Substitutions in a minibinder against a DUF6334 family protein

The target was a DUF6334 family protein from Gammaproteobacteria.

Target sequence: MDVKLSELVESAGILEEVSSYGPQELPGEITQILLRFEHSSCVFCVIDDTDEICLKSFEEGSLLAERTSPTVFHKCIGNKLTWAWEMRNNQGYSDALKFEFSSGVSVELVVMASSIKQYLVSEL

Starting binder sequence: NEEKYRKFLLKKIEKMIKRVKKYKPNEKSFEKILELLEEFKKSKNYEEAVKIYNKILFIVYKIKKEYKKKQ

Predicted complex (target, then binder):
């Protein structure tokens, strides 16, 4: 993980903008998600050879694929990140992340077959 | 489109095979990946193709992990 989650939670501020990107040949499939916070920007990426998920600082001039489908993170705009979790699957590798925002909304990301799947998490 | 997605995954498998050689996989593991690639090509539907893709992915992950242990 190139971005330390504790630093992101402590320092990023409110979420201002979100966008998603994916391969031109697969409209609607997502391989990158850009989050622009008040004080920093980061991008979720699929690691090509393992389908693990990583989080990188965007200010380093990272290349983005073709802009695509809306992200569920748009429901979190105007809110601060309060909790973040790294998750490992039963095979031991890290293909999932969970985030909670100050509104109480949580988002889970899971890489499935090279694509980032997004889930809003709600109480049953 | 499922057929486009299968073609995308096929291209990714082929790239993984080229890249995994850098991790010096043992002969048995590499041969299993090639066997699974042929099964992927013969798969009849997206669900079957994804299951095979995930088997390849797991082997590639194990090879990468073993290589890093030796670093």
């Amino acid at each position: 993980m190139d971005v330390k989650l504790s630093e992101l939670v402590e320092s990023a501020g409110i979420l201002e903008e979100v966008s998603s990107y994916g391969p031109q040949e697969l409209p609607g499939e997502i391989t990158q998600i850009l989050l622009r916070f008040e004080h920093s920007s980061c991008v979720f990426c699929v690691i090509d050879d393992t389908d693990e998920i990583c989080l990188k600082s965007f200010e380093e001039g990272s290349l983005l694929a073709e802009r695509t489908s809306p992200t569920v993170f748009h429901k979190c705009i105007g809110n601060k990140l309060t909790w973040a979790w790294e998750m490992r699957n039963n095979q031991g590798y890290s293909d999932a992340l969970k985030f909670e925002f100050s509104s109480g909304v949580s988002v889970e990301l899971v890489v499935m077959a090279s694509s980032i799947k997004q889930y809003l998490v709600s109480e049953l | 489109n499922e057929e486009k997605y299968r073609k995308f995954l096929l291209k990714k498998i082929e790239k993984m095979i080229k890249r995994v050689k850098k991790y010096k996989p043992n002969e048995k593991s590499f041969e299993k990946i090639l066997e699974l690639l042929e099964e992927f090509k013969k798969s009849k539907n997206y669900e079957e193709a994804v299951k095979i893709y995930n088997k390849i992915l797991f082997i590639v992950y194990k090879i990468k992990k073993e290589y890093k242990k030796k670093q």

All structures and binding effects described here were computed, not measured.

Mutant 1. V50I and L57D changed the binder's third helix, where V50 lay against target A113 and L57 against target T50 and D51. Predicted binding was far weaker, and the starting design was retained. The mutant could not be placed reliably on the target. An aspartate beside target D51 may have brought like charges together, although V50I could also have contributed.

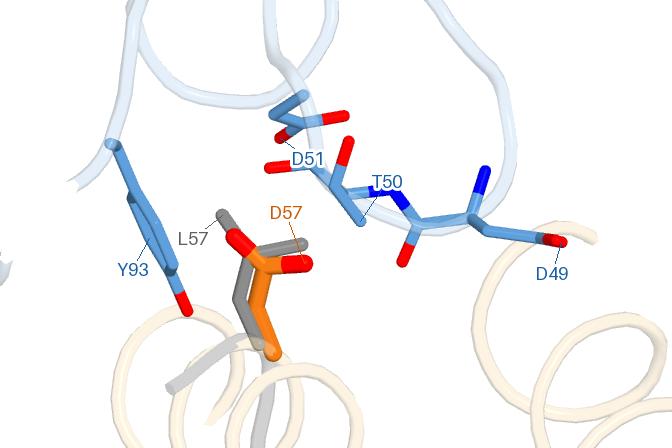
L57D near target T50 and D51, with the old side chain gray, the new one orange and target residues blue. Here and below, any dashes link polar atoms that lie close in one sampled model; a bond that most other predictions lack is treated as absent in the text.

Mutant 2. F8M and Y23L replaced aromatic residues in the first helix: F8 rested on target P23, E25 and L26, while Y23 grazed target D49. The calculation disfavored the pair, and neither was kept. With no dependable model of the complex, the cause was uncertain, but flexible methionine may have covered that patch less well than a ring.

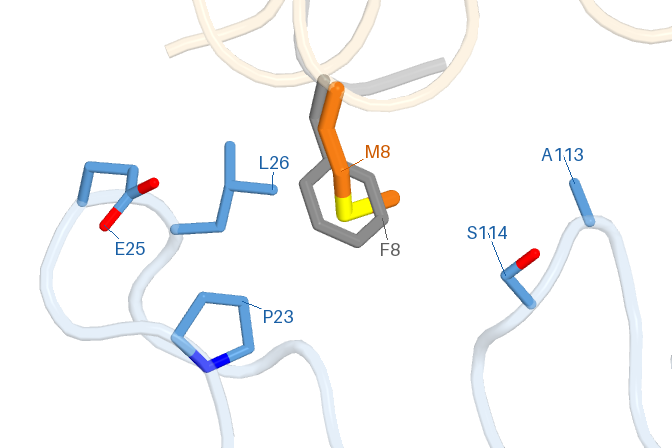
F8M with target P23, E25 and L26.

Mutant 3. R19N altered a residue at the fringe of target D48 and D49, and V50Y enlarged the side chain facing target A113. This mutant was inferior by the score and was dropped. N19 made no lasting contact, while Y50 still met A113. Binder Y5 gained a hydrogen bond to target E29 and binder K11 a salt bridge to target E25. However, Y5 lost its bond to the A113 backbone and binder Y53 left A113, suggesting that the bulkier residue crowded its neighbors.

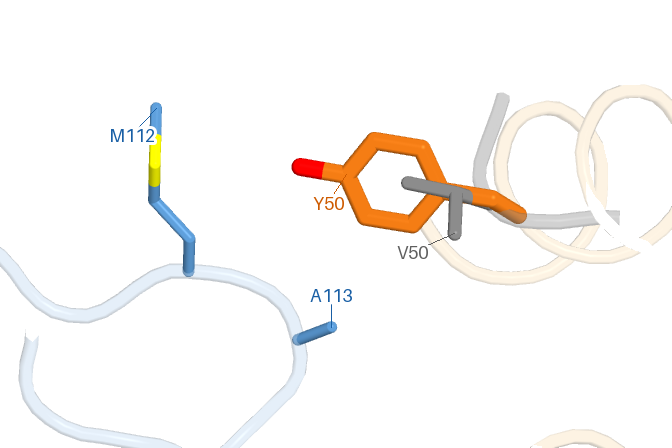
V50Y beside target M112 and A113.

Mutant 4. F8Y added a hydroxyl to the ring on target P23, E25 and L26, and R19K exchanged the basic residue skimming target D48 and D49. The modelled interface improved, making this the best design so far. Y8 preserved the ring's contacts, while K19 lay against D49 and formed salt bridges with both aspartates. That charge pairing was a plausible cause, though neither substitution was tested alone.

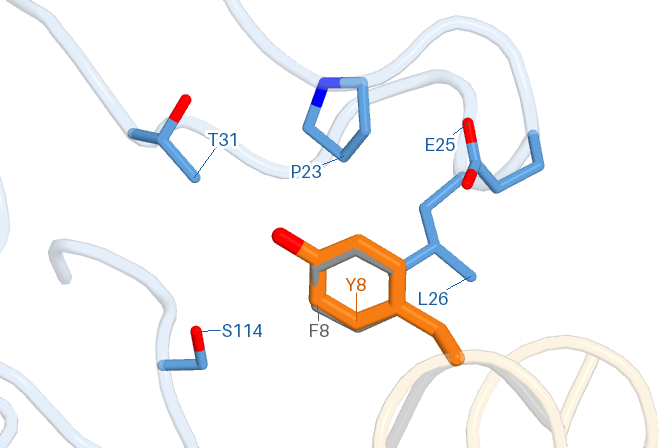
F8Y with target P23, E25 and L26.

Mutant 5. Y5L and Y53N each removed a tyrosine. Y5 touched target L26 and E29 and hydrogen-bonded to the A113 backbone; Y53 touched target D51 and A113 and hydrogen-bonded to D51. The pair was predicted to be severely damaging and was discarded. L5 still reached L26 and E29, but N53 hardly met its partners. Both hydrogen bonds vanished, as did one from binder Y61 to target G92. The smaller residues probably could not supply both reach and polar bonding.

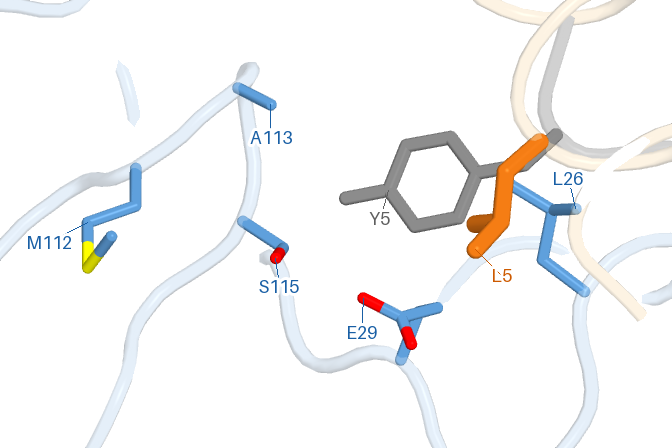
Y5L among target L26, E29 and A113.

Mutant 6. K19M removed the charge paired with target D48 and D49, and Y46F changed a residue only brushing target A113. The result was superior by the score, and both were carried forward. M19 lay against both aspartates, F46 had no stable contact, and binder K12 lost some packing. Binder K15 now formed a salt bridge with D48, so a neighbor may have taken over the electrostatic role while methionine provided surface cover.

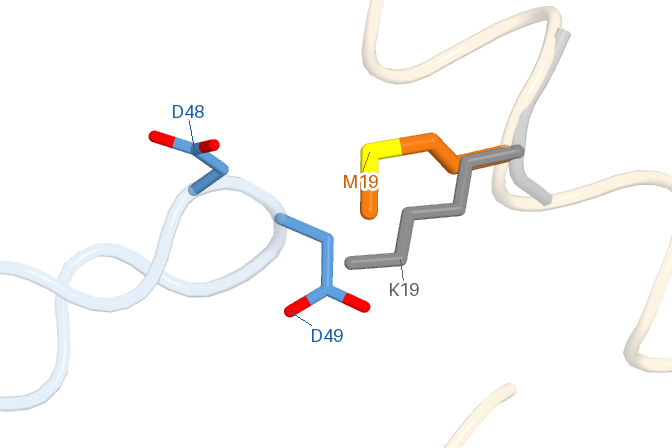
K19M beside target D48 and D49.

Mutant 7. K11R changed a residue at the edge of target E25, and S43A a loop residue with no steady target partner. The pair was predicted to be tolerated without real benefit, so the best design so far stood. R11 formed a salt bridge with E25, and A43 remained uninvolved. A peripheral ion pair may add little because water competes for both charges.

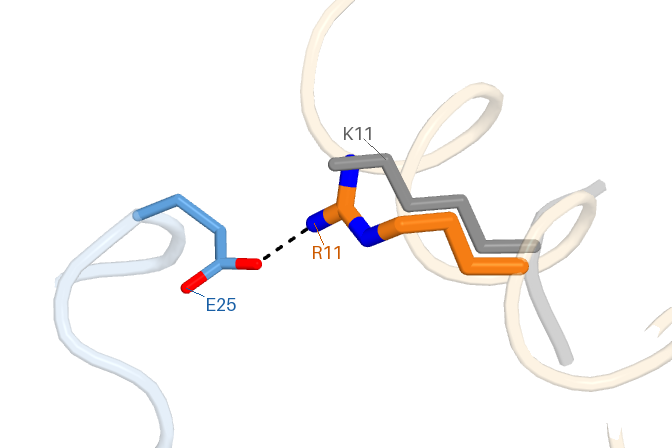
K11R near target E25.

Mutant 8. K4A, M16I and K68E came together. K4 grazed target E25 and L26, M16 rested on target D49, and K68 had no persistent contact. Predicted binding was stronger, and all three were adopted. Each new residue behaved much like its predecessor, while binder K12 regained packing on target D48. These small changes in contact did not clearly explain the gain.

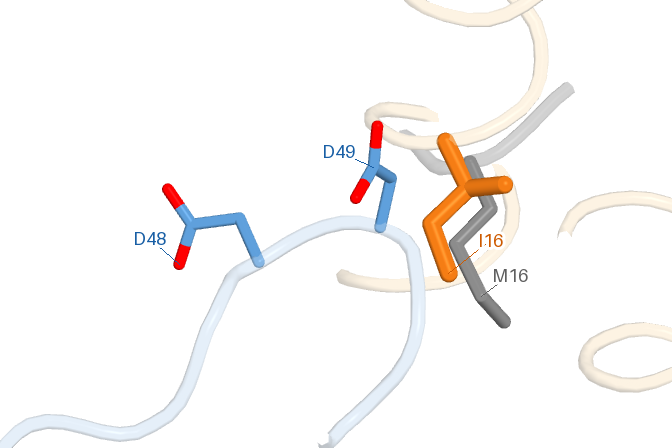
M16I next to target D48 and D49.

Mutant 9. Y8R, Y53R and Y61R put arginine in place of tyrosines. Y8 covered target P23, E25 and L26, and Y53 met target D51 and A113. Y61 lay on target T50, E52 and Y93 and bonded to the G92 backbone. The calculation strongly disfavored the mutant, which was rejected and yielded no trustworthy binding geometry. Despite the nearby acidic residues, positive charge apparently could not stand in for this set of rings.

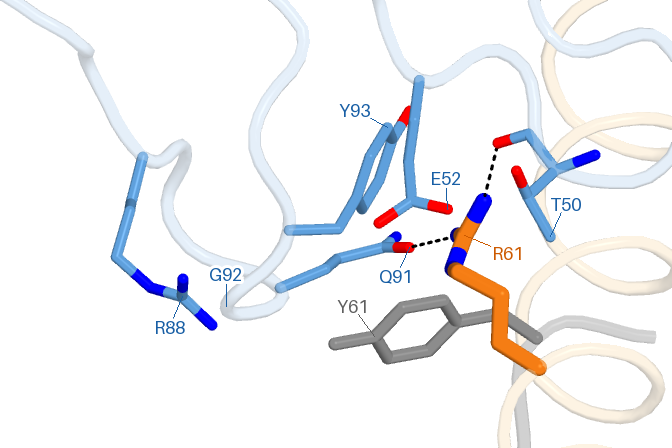
Y61R with target T50, E52, G92 and Y93.

Mutant 10. Y5L was combined with K12F. Y5 contacted target L26, E29 and A113, while K12 touched target D48, formed a salt bridge with D51 and hydrogen-bonded to S114. This design proved far inferior by the score and was set aside. Its position on the target was unresolved. Phenylalanine can make neither of the lysine's polar bonds, but losing the Y5 hydroxyl may also have mattered.

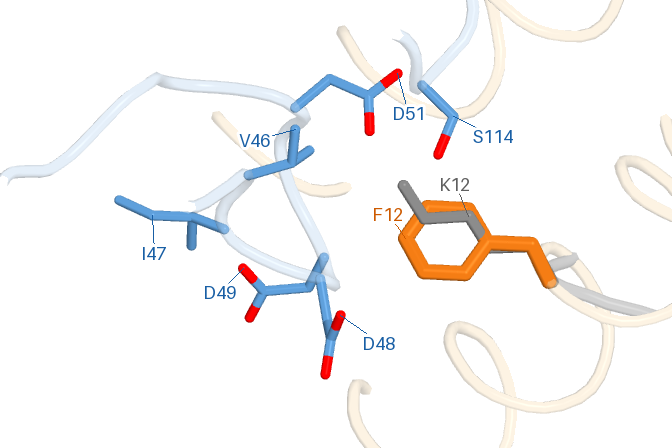
K12F laid onto the earlier design's pose, with target D48, D51 and S114.

Mutant 11. Y8L shrank the residue on target P23, E25 and L26, while V60Y enlarged one touching target D49. The modelled interface deteriorated, and both were abandoned. L8 retained only L26, suggesting that leucine was too small for the patch. Y60 hydrogen-bonded to D49, but binder I16 and Y23, which had been engaging that aspartate, lost those interactions, possibly through crowding.

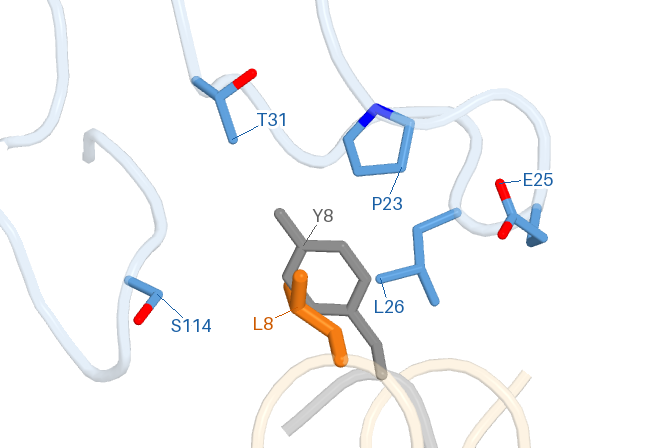
Y8L with target P23, E25 and L26.

Mutant 12. F58M replaced a ring against target Q91 and Y93, and K64V a lysine salt-bridged to target D49. Predicted binding became much weaker, leaving the best design so far unchanged. M58 kept only Q91, and V64 had no consistent partner. Binder I16, M19 and Y23 also lost contacts at target D48 and D49, so removing the lysine may have loosened the hold on this acidic loop.

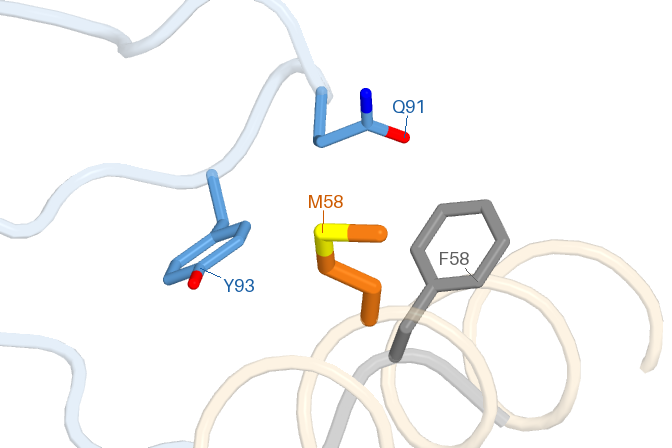
F58M beside target Q91 and Y93.

Mutant 13. V60T added a hydroxyl beside target D49. Y61F removed the hydroxyl from the ring that touched target T50, E52 and Y93 and bonded to the G92 backbone. Together they were predicted to be advantageous and gave the new best design so far. T60 stayed on D49, and F61 kept the ring's contacts while packing against G92. The hydrogen bond thus seemed dispensable, and threonine may have suited the polar surroundings better than valine.

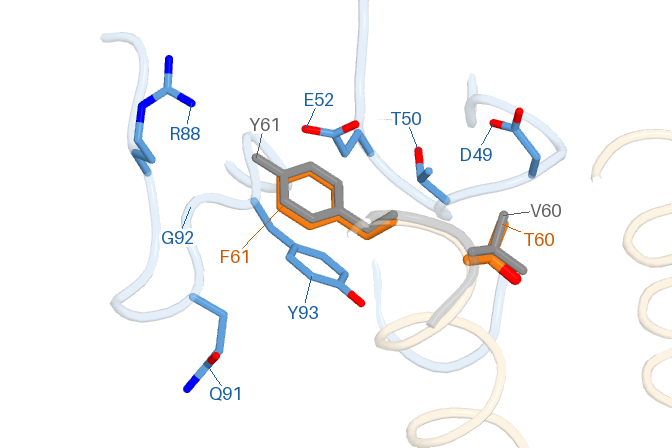
Y61F and V60T with target D49, T50, E52, G92 and Y93.

Mutant 14. K12M neutralized the residue engaging target D48, D51 and S114, and F58Y added a hydroxyl to the ring on target Q91. The calculation heavily disfavored this combination, and it was not retained. Y58 added packing and a backbone hydrogen bond with target Y93, but M12 kept only D48. Losing the lysine's bonds to D51 and S114 was the likelier cause, consistent with mutant 10.

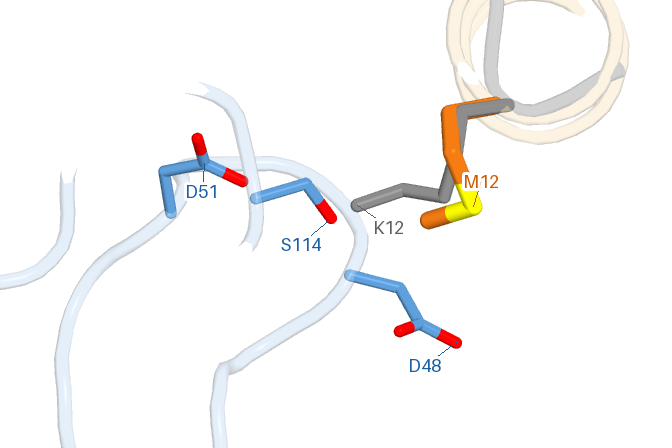
K12M among target D48, D51 and S114.

Mutant 15. Y23L removed a hydrogen bond to target D49, and L57Y placed a ring where leucine met target T50 and D51. The modelled interface deteriorated sharply, so neither went forward. Y57 preserved the leucine's partners, but L23 no longer held the target. Binder K15 lost target D48 and binder I16 lost D49. A missing anchor or added bulk could have shifted the first helix against this loop.

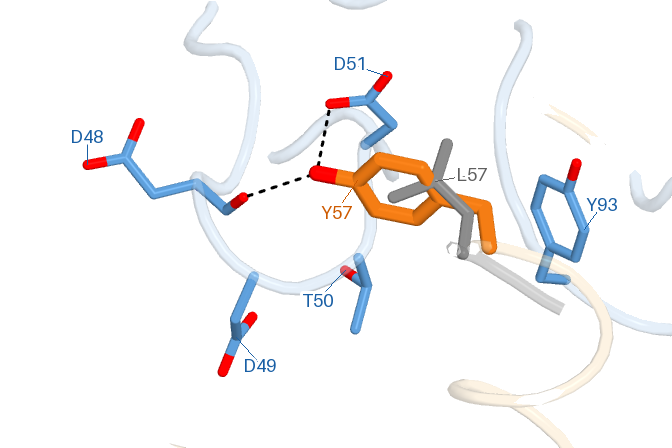
L57Y near target D49, T50 and D51.

Mutant 16. M19S and Y53V shortened side chains that had contacted target D48 and D49, and target D51 and A113, respectively. Predicted binding was substantially weaker, and the mutant was discarded. Neither replacement maintained contact, probably for lack of reach. The salt bridge from binder K15 to D48 and the hydrogen bond from binder Y23 to D49 also disappeared.

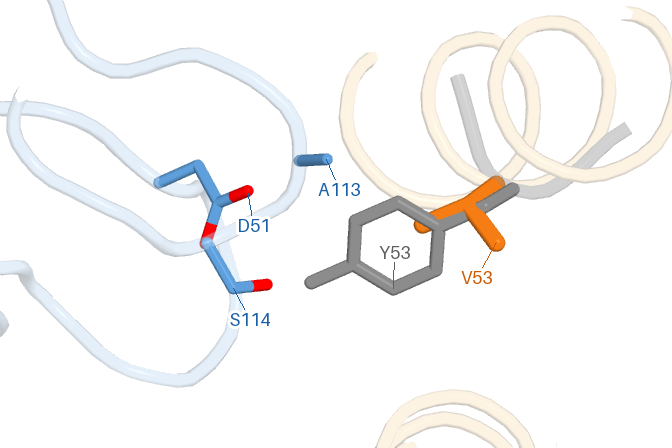
Y53V with target D51, A113 and S114.

The best design overall was mutant 13, carrying K4A, F8Y, M16I, R19M, Y46F, V60T, Y61F and K68E. It was far superior to the starting design by the score, with a confidently predicted interface.

Final binder sequence: NEEAYRKYLLKKIEKIIKMVKKYKPNEKSFEKILELLEEFKKSKNFEEAVKIYNKILFITFKIKKEYEKKQ

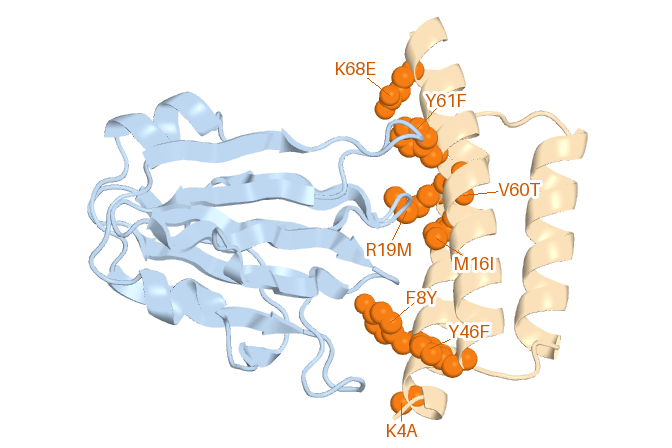
The final complex, with the target pale blue, the binder pale orange and side chains differing from the start as orange spheres.

The predictions favored a binder that surrounded the target's acidic D48–D51 stretch. On the binder, this meant lysines at 12, 15 and 64 for salt bridges, tyrosines at 23 and 53 for hydrogen bonds, and packing from I16, M19, L57 and T60. On either side, the favored designs had rings: binder Y5 near target L26 and A113, Y8 over target P23, E25 and L26, and F58 and F61 toward target Q91–Y93. Binder L9 and V50 supplied aliphatic cover for target A113.

The calculations argued against exchanging those rings for smaller or charged residues, neutralizing binder K12 or K64, shortening position 19, placing an acid at 57, or adding bulk at 50, 57 or 60. Because substitutions were always tested in combination, these preferences remained inferences about individual positions.